# Shaping a minibinder against FlgB

Our target is FlgB, a rod protein of the bacterial flagellar basal body: MQVTTPLSSALTRYLDLTAEQMKVTAENMANVDTPGYKTKGFDFEQEFLRQMNSSDATGPATAQTRQVDGLVSRPDGNNVSMDREGVQLAKAQLQFKLGVQLLKNEYSMVMSAIHAEAK

Our starting design is a 66-residue minibinder: SAYKVSLANALAAISSLKSTKRSLEEYAPDLTPEPWYEVLENAIRILETFAEKLRREIAEDAAANN

A model of the two together, with the target as the first chain:
Amino acid sequence: MQVTTPLSSALTRYLDLTAEQMKVTAENMANVDTPGYKTKGFDFEQEFLRQMNSSDATGPATAQTRQVDGLVSRPDGNNVSMDREGVQLAKAQLQFKLGVQLLKNEYSMVMSAIHAEAK
Amino acid sequence: SAYKVSLANALAAISSLKSTKRSLEEYAPDLTPEPWYEVLENAIRILETFAEKLRREIAEDAAANN
Repeated sequence: MQVTTPLSSALTRYLDLTAEQMKVTAENMANVDTPGYKTKGFDFEQEFLRQMNSSDATGPATAQTRQVDGLVSRPDGNNVSMDREGVQLAKAQLQFKLGVQLLKNEYSMVMSAIHAEAK
Repeated sequence: SAYKVSLANALAAISSLKSTKRSLEEYAPDLTPEPWYEVLENAIRILETFAEKLRREIAEDAAANN
């Protein structure tokens, strides 16, 4: 049985955006040797708030990415830094683990309340 | 009612995350990589923003249901 609450919906969006962050990081890393490639990113908190305020009636939205400012370009125009992307990936992995734990806690509390009412 | 339960759970999660952050700062500052603090702070801010939005929605619903 799946139980949906406002918090579980918000946490699901948090997890979806974390997965998008991992995908963007993987794409940047895959293009570390692509001439002219520019690192892509999005501000996680700003994007979360934007999607929360857009009513989300049209289903899952992908993150709106843009070029990351302030990175050093190599002579071929590529500005991917594997060290930076590694840190971004580690952050996204931690965010995902945290979001899963928060969602599990929400589900556990709701199920306990349902169980108490049943008997 | 689901709104009030979600608000209570969000506030509990915020409190738990703040306590975790404080414990890491006090007892394990050298063992906690900088990204951990950033992730915890970000999660706290997001949950606080969500709780505030939910608090407003509860108040608006109460006003509408005279």

The site is largely helical. The binder's first helix meets target Thr5, Pro6 and Leu7, along with Glu106 and Met109. Its second helix runs across target Lys91, Leu94 and Gln95, then over a mostly hydrophobic surface that includes Tyr14, Phe44, Phe48 and Met52. Every structure and outcome here comes from prediction, and none is measured.

## The two helices

We begin with leucine in place of the binder's Ala2, which only grazes target Pro6. In the prediction, this mutant looks like neither a better nor a worse binder than the start, so alanine stays. The leucine rests against target Thr5, but a contact at the very end of the helix apparently adds little.

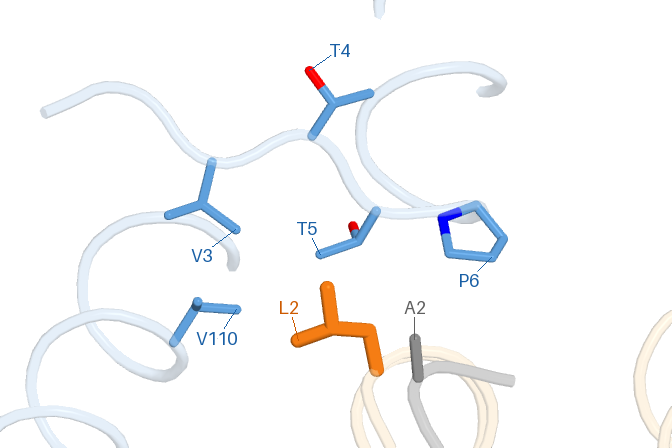
Leucine in place of Ala2, with the old side chain gray, the new one orange, and target Val3, Thr4, Thr5, Pro6 and Val110 blue. Here and below, any dashes link polar atoms that lie close in one sampled model; the text counts only contacts that most of the models share.

On the second helix, take glutamate in place of Ile46 and valine in place of Phe50. The isoleucine lies against target Tyr14, Phe44, Glu45 and Phe48, and the phenylalanine against target Pro6, Leu7, Ala10 and Met52. This pair is flagged as probably far looser than the best design so far, and is dropped. No reliable bound structure emerges. Placing an acid beside target Glu45 and shrinking a hydrophobic side chain could each hurt, and we cannot separate them.

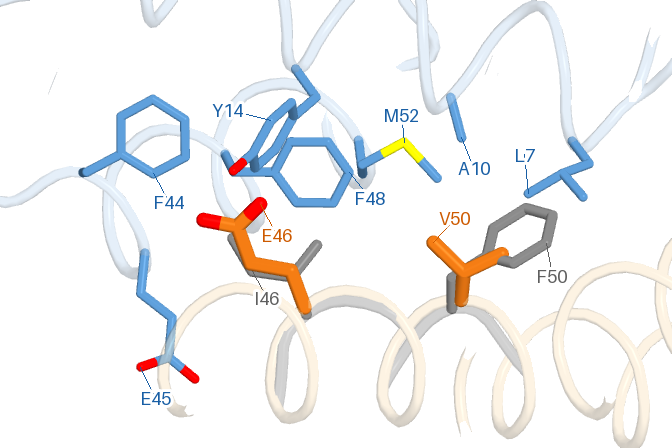
Glutamate in place of Ile46 and valine in place of Phe50, overlaid on the earlier pose, with target Leu7, Ala10, Tyr14, Phe44, Glu45, Phe48 and Met52.

Back on the first helix, we have histidine in place of Asn9, which hydrogen-bonds to target Glu106 and touches target Met109. Carrying histidine, the design is predicted to be a far stronger binder, and it becomes the best design so far. Histidine keeps both interactions and also packs against Glu106. The likely advantage is a ring that offers more surface while still making the hydrogen bond.

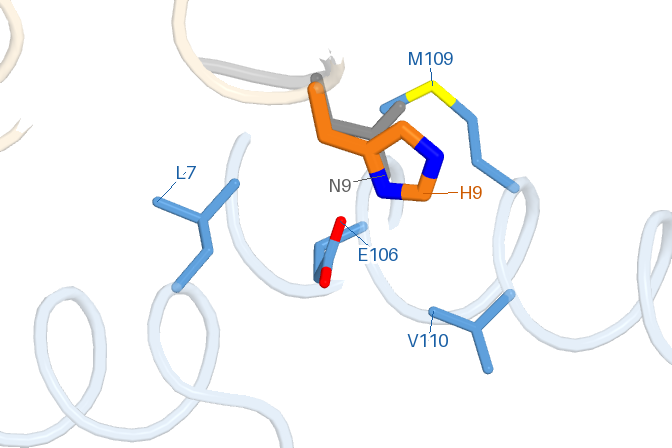
Histidine in place of Asn9, with target Leu7, Glu106, Met109 and Val110.

Now consider glycine in place of Asn42, a second-helix residue that hydrogen-bonds to target Gln95. Judged against the best design so far, this mutant's modelled hold is firmer, and the swap is kept. Glycine gives up the bond and merely brushes target Glu45, so the contacts do not explain the gain. Perhaps removing the side chain lets the helix sit more comfortably.

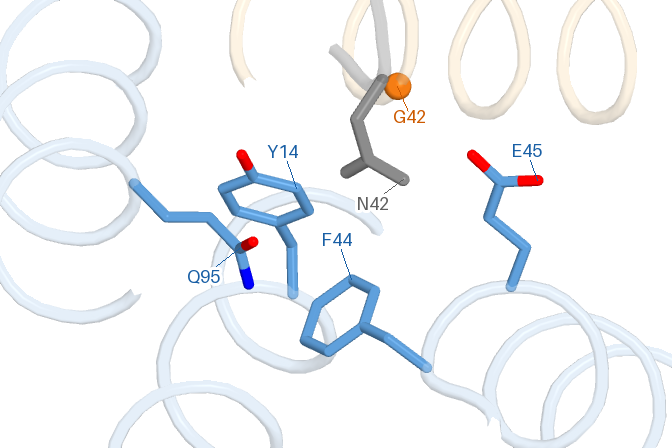
Glycine in place of Asn42, with target Tyr14, Phe44, Glu45 and Gln95.

## The first helix, between target Pro6 and Met109

Next comes glutamate in place of His9, the ring that bonds to target Glu106 and leans on it and Met109. Under this swap, binding is expected to be strongly disfavoured, so histidine stays. The glutamate still reaches Met109, but sets its negative charge beside that of Glu106, and repulsion is the likely cost. Farther away, binder Pro35 and Arg45 lose their packing against target Lys91 and Glu45, respectively.

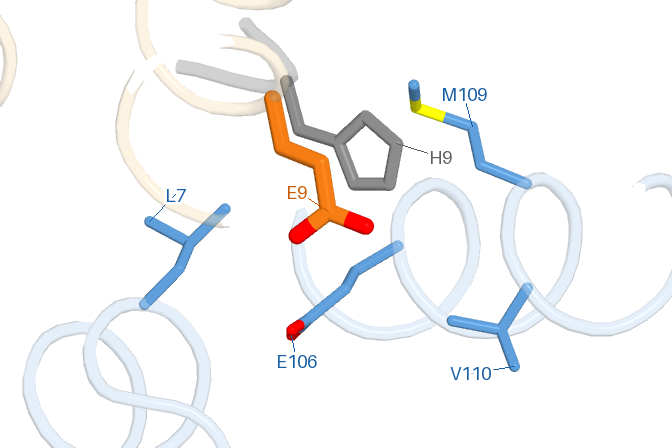
Glutamate in place of His9, with target Leu7, Glu106, Met109 and Val110.

What about phenylalanine in place of Tyr3, whose ring lies on target Pro6? The modelled mutant looks no better and no worse than the best design so far, and tyrosine remains. Phenylalanine meets the same proline, which suggests that the hydroxyl contributes little.

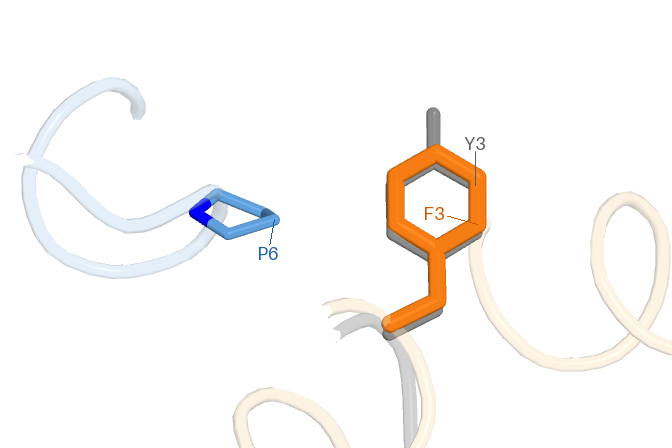
Phenylalanine in place of Tyr3, with target Pro6.

Farther along the helix, we have phenylalanine in place of Ala13, which scarcely reaches target Leu102. The prediction flags this one as probably tighter, and we carry it forward. The new ring contacts target Leu7, Leu102, Asn105, Glu106 and Met109. It seems to fill a space that alanine leaves open, bridging two stretches of the target that are far apart in sequence.

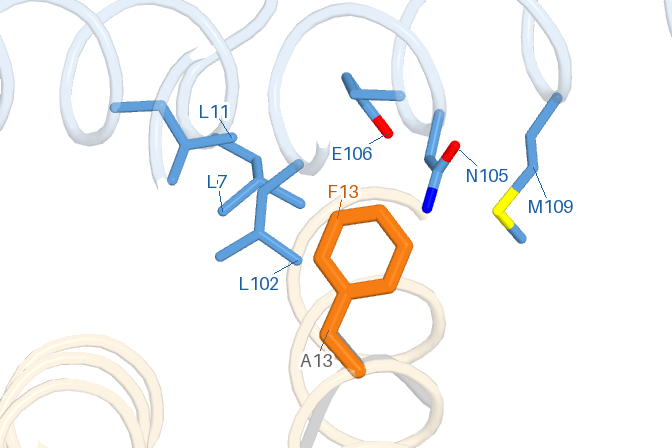
Phenylalanine in place of Ala13, with target Leu7, Leu11, Leu102, Asn105, Glu106 and Met109.

Now take tyrosine in place of Ser6. The serine nestles against target Pro6 and Leu7 and hydrogen-bonds to the Leu7 backbone. Carrying tyrosine, the binder is predicted to be far weaker, so serine stays. The tyrosine touches target Thr5 and Pro6 but loses Leu7, bond included, and binder Ala2 comes off Pro6. The ring is probably too large to sit where serine does.

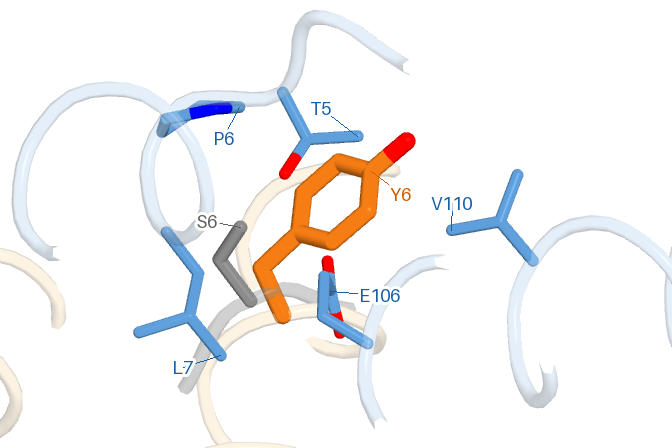
Tyrosine in place of Ser6, with target Thr5, Pro6, Leu7, Glu106 and Val110.

The next mutant has glutamine in place of Ala12, which makes no consistent contact with the target. Against the best design so far, its computed hold is neither firmer nor looser, and it is set aside. Glutamine just skims target Met109, presumably too lightly to matter.

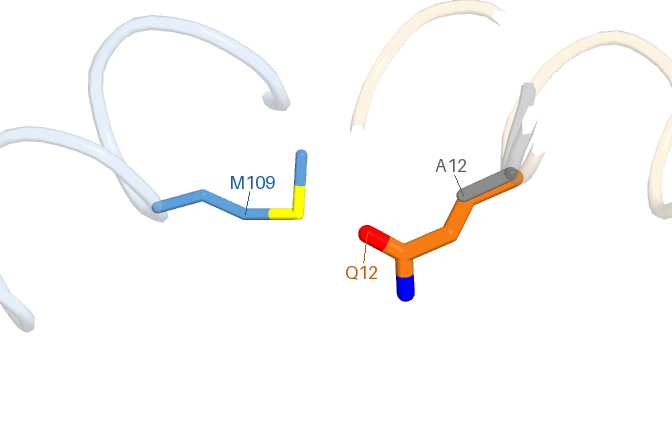
Glutamine in place of Ala12, with target Met109.

## Around target Leu7 and Leu94

Here are two swaps together, valine in place of Phe13 and tryptophan in place of Phe50. The first ring spans target Leu7 and the patch from Leu102 to Met109, while the second covers target Pro6, Leu7, Ala10 and Met52. With this pair, binding is predicted to be heavily disfavoured, and both phenylalanines stay.

Valine retains only Leu102, and tryptophan loses Met52. Binder Ala2 and Lys53 also lose contacts, although binder Ala10 and Thr49 pick up target Leu7 and Leu49. Lost packing is a plausible cause, but we cannot blame either swap alone.

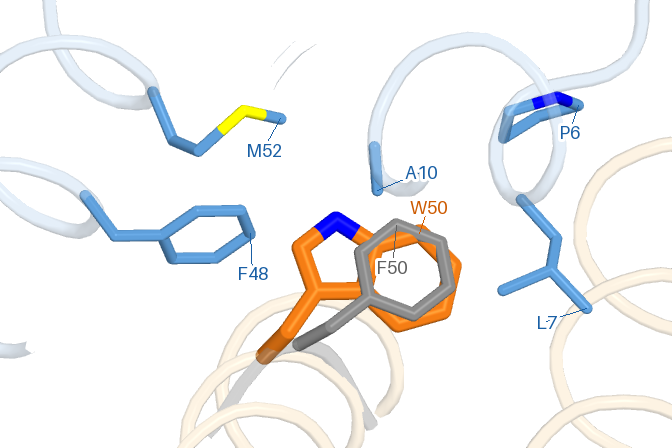
Tryptophan in place of Phe50, with target Pro6, Leu7, Ala10, Phe48 and Met52.

We turn to arginine in place of Ser6, the residue tucked against target Pro6 and bonded to the backbone of target Leu7. In the prediction, this looks like a far worse binder than the best design so far, and it is dropped. There is no trustworthy pose from which to read contacts. As with tyrosine, we may infer that a large side chain lacks room here.

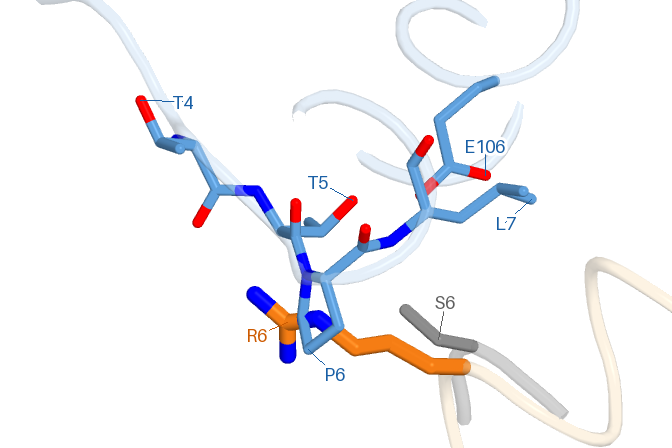
Arginine in place of Ser6, overlaid on the earlier pose, with target Thr4, Thr5, Pro6, Leu7 and Glu106.

Over on the second helix, consider tryptophan in place of Val39, which sits among target Lys91, Leu94 and Gln95. This mutant is flagged as much looser in predicted binding, so valine remains. Its placement on the target is uncertain. A reasonable guess is that the bulky indole cannot fit where a compact valine meets the target helix.

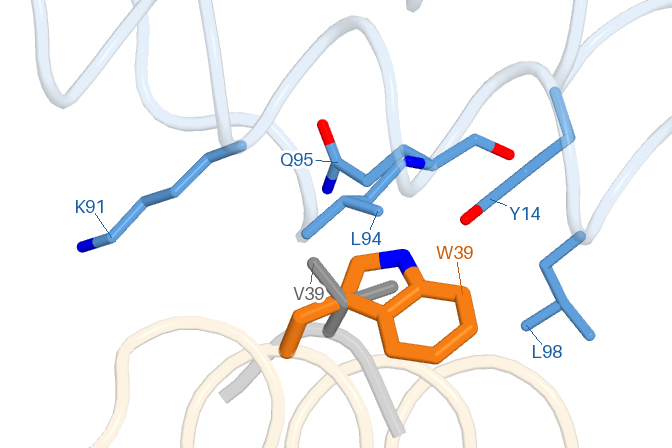
Tryptophan in place of Val39, with target Tyr14, Lys91, Leu94, Gln95 and Leu98.

## The surface beside target Leu102 and Glu106

Now we have tryptophan in place of Phe13, together with leucine in place of Lys53. The phenylalanine touches target Leu7, Leu102, Asn105, Glu106 and Met109, and the lysine lies along target Met52. Carrying both swaps, the binder is expected to be weaker, and neither is kept. Leucine holds Met52 and adds target Leu49, while tryptophan loses Leu7 and Glu106. The larger ring may fit less well, though the leucine could also be responsible.

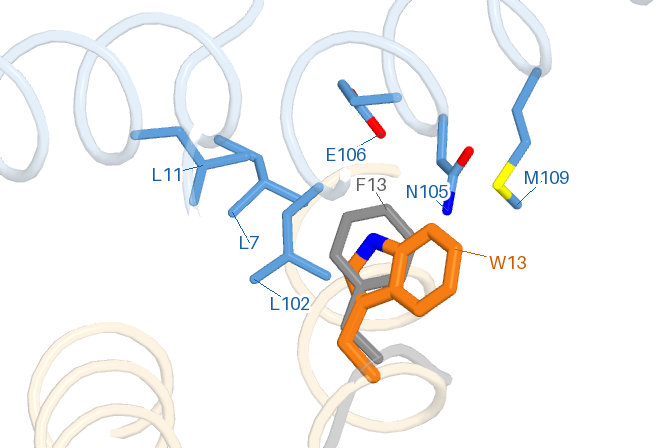
Tryptophan in place of Phe13, with target Leu7, Leu11, Leu102, Asn105, Glu106 and Met109.

Next is methionine in place of His9, the hydrogen-bond partner of target Glu106 and neighbour of target Met109. Judged against the best design so far, the modelled hold is far looser, so histidine stays. Methionine touches both residues and even target Val110, but makes no hydrogen bond. Binder Ala2 and Val39 also slip off target Pro6 and Lys91. Extra hydrophobic contact apparently cannot replace the polar interaction.

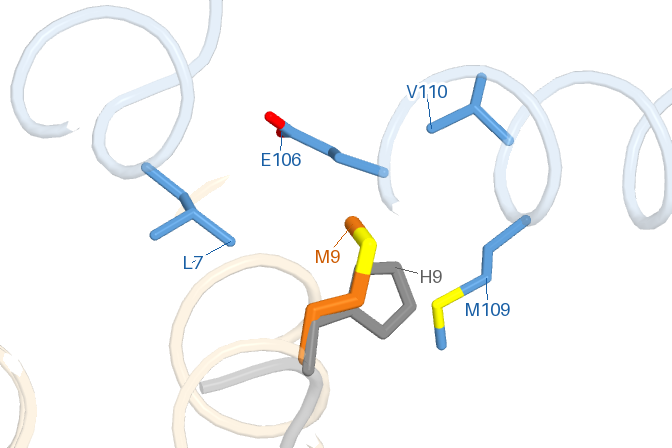
Methionine in place of His9, with target Leu7, Glu106, Met109 and Val110.

One residue along, take glutamine in place of the binder's Ala10, which at this stage only brushes target Leu7. Under this swap, the interaction is predicted to be strongly disfavoured, and alanine remains. No dependable complex emerges to show why. Possibly the alanine faces a narrow hydrophobic gap that cannot accept a longer, polar side chain.

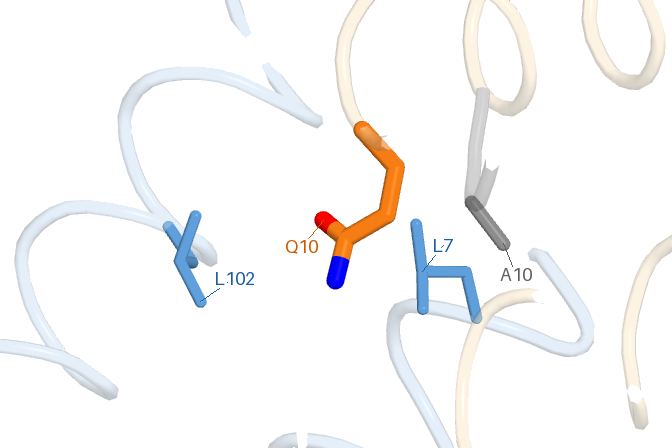
Glutamine in place of binder Ala10, with target Leu7 and Leu102.

What happens with phenylalanine in place of His9? The histidine, remember, rests on target Glu106 and Met109 and hydrogen-bonds to the glutamate. The computed mutant looks like a much worse binder, and is dropped. Phenylalanine packs against the same pair without the bond, and binder Ala2 loses target Pro6. Taken together, the mutants at this position suggest that histidine succeeds by combining packing with a hydrogen bond.

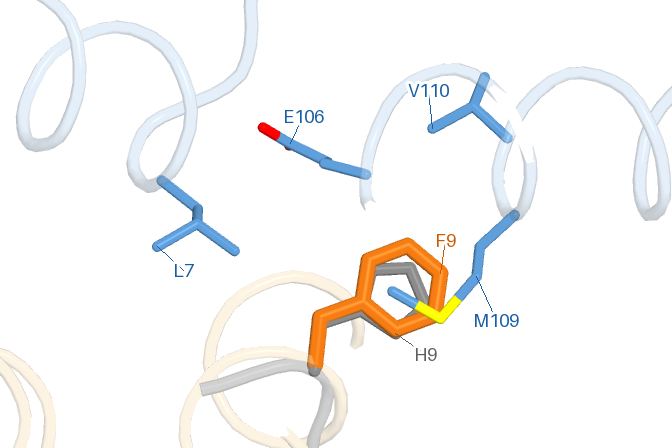
Phenylalanine in place of His9, with target Leu7, Glu106, Met109 and Val110.

## The rim and the centre

Consider glutamine in place of Ala12 again, now with valine in place of Trp36. The alanine has no regular partner on the target, and the tryptophan, on the second helix, leans on target Leu94. The prediction flags this pair as probably tighter than the best design so far, and both swaps go forward.

Glutamine only grazes target Met109, and valine hardly reaches Leu94, so the contacts offer no explanation. Because glutamine alone makes no evident difference, the gain probably involves the valine, either by itself or in combination.

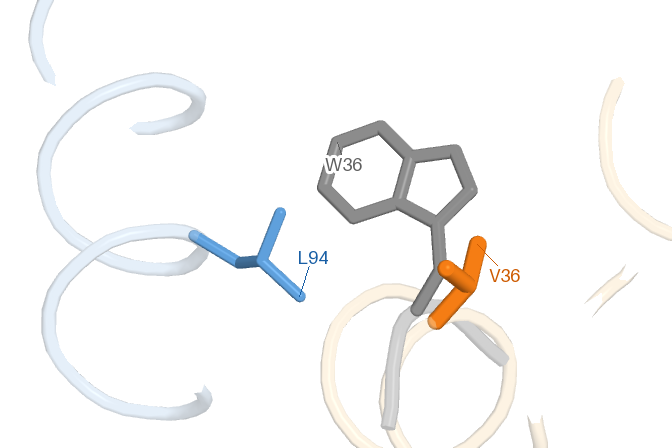
Valine in place of Trp36, with target Leu94.

Now take aspartate in place of the binder's Ala10 and tyrosine in place of its Phe50. The alanine lightly touches target Leu7, and the phenylalanine covers target Pro6, Leu7, Ala10 and Met52. Carrying these swaps, the binder is predicted to be far weaker, and neither is kept.

Tyrosine retains those contacts and adds a hydrogen bond to the Pro6 backbone. Aspartate presses against Leu7, and binder Lys53 loses Met52. Burying a charge beside a leucine may cost more than the new bond returns, but the two swaps are not tested separately.

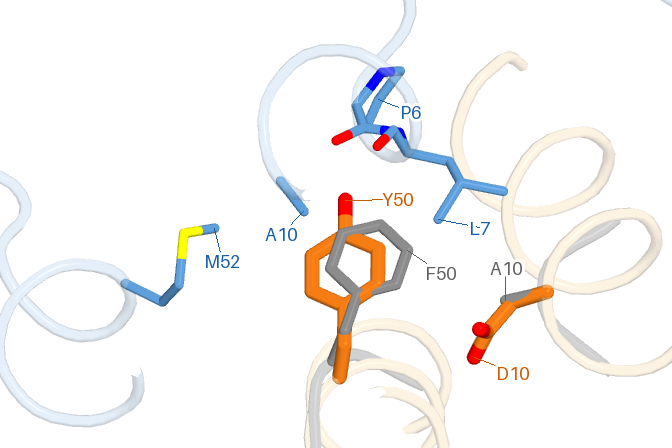
Tyrosine in place of Phe50 and aspartate in place of binder Ala10, with target Pro6, Leu7, Ala10 and Met52.

## The whole interface

The best design overall is: SAYKVSLAHALQFISSLKSTKRSLEEYAPDLTPEPVYEVLEGAIRILETFAEKLRREIAEDAAANN

It differs from the start by His9, Gln12, Phe13, Val36 and Gly42. It is predicted to bind far better than the start, and its interface is modelled with confidence.

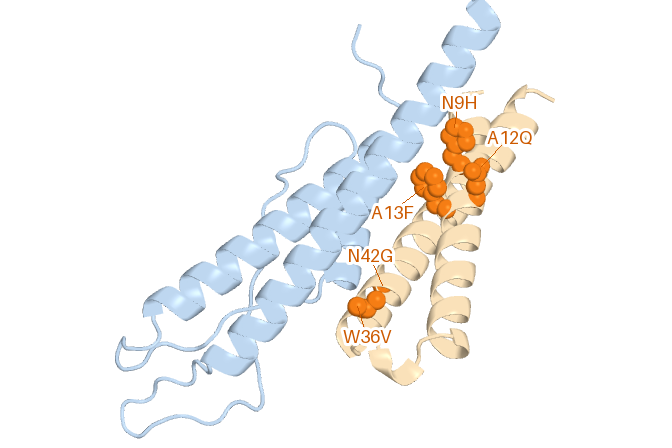
The final complex, with the target pale blue, the binder pale orange and the side chains that differ from the start as orange spheres.

So what does FlgB want from a binder? On the first helix, the predictions favour a small serine at position 6 to bond with the backbone of target Leu7, and a histidine at 9 that both bonds to and packs against target Glu106. They favour alanine at 10, and phenylalanine at 13 to bridge target Leu7 and the patch around Leu102.

On the second helix, the favoured design keeps hydrophobic Val39, Ile46 and Phe50 against the target, with binder Glu38 and Arg45 forming salt bridges to target Lys91 and Glu45, although no mutant changes those two charges. Glycine is preferred to asparagine at binder position 42, and valine does well at 36 when glutamine is at 12.

The predictions argue against bulk at binder positions 6 and 39, a longer polar side chain at 10, and giving up the hydrogen bond at 9. Acids at 10 and 46 are suspect too, though that evidence comes from paired swaps. Throughout, they favour a side chain whose size and polarity suit its surroundings over one that simply touches more of the target.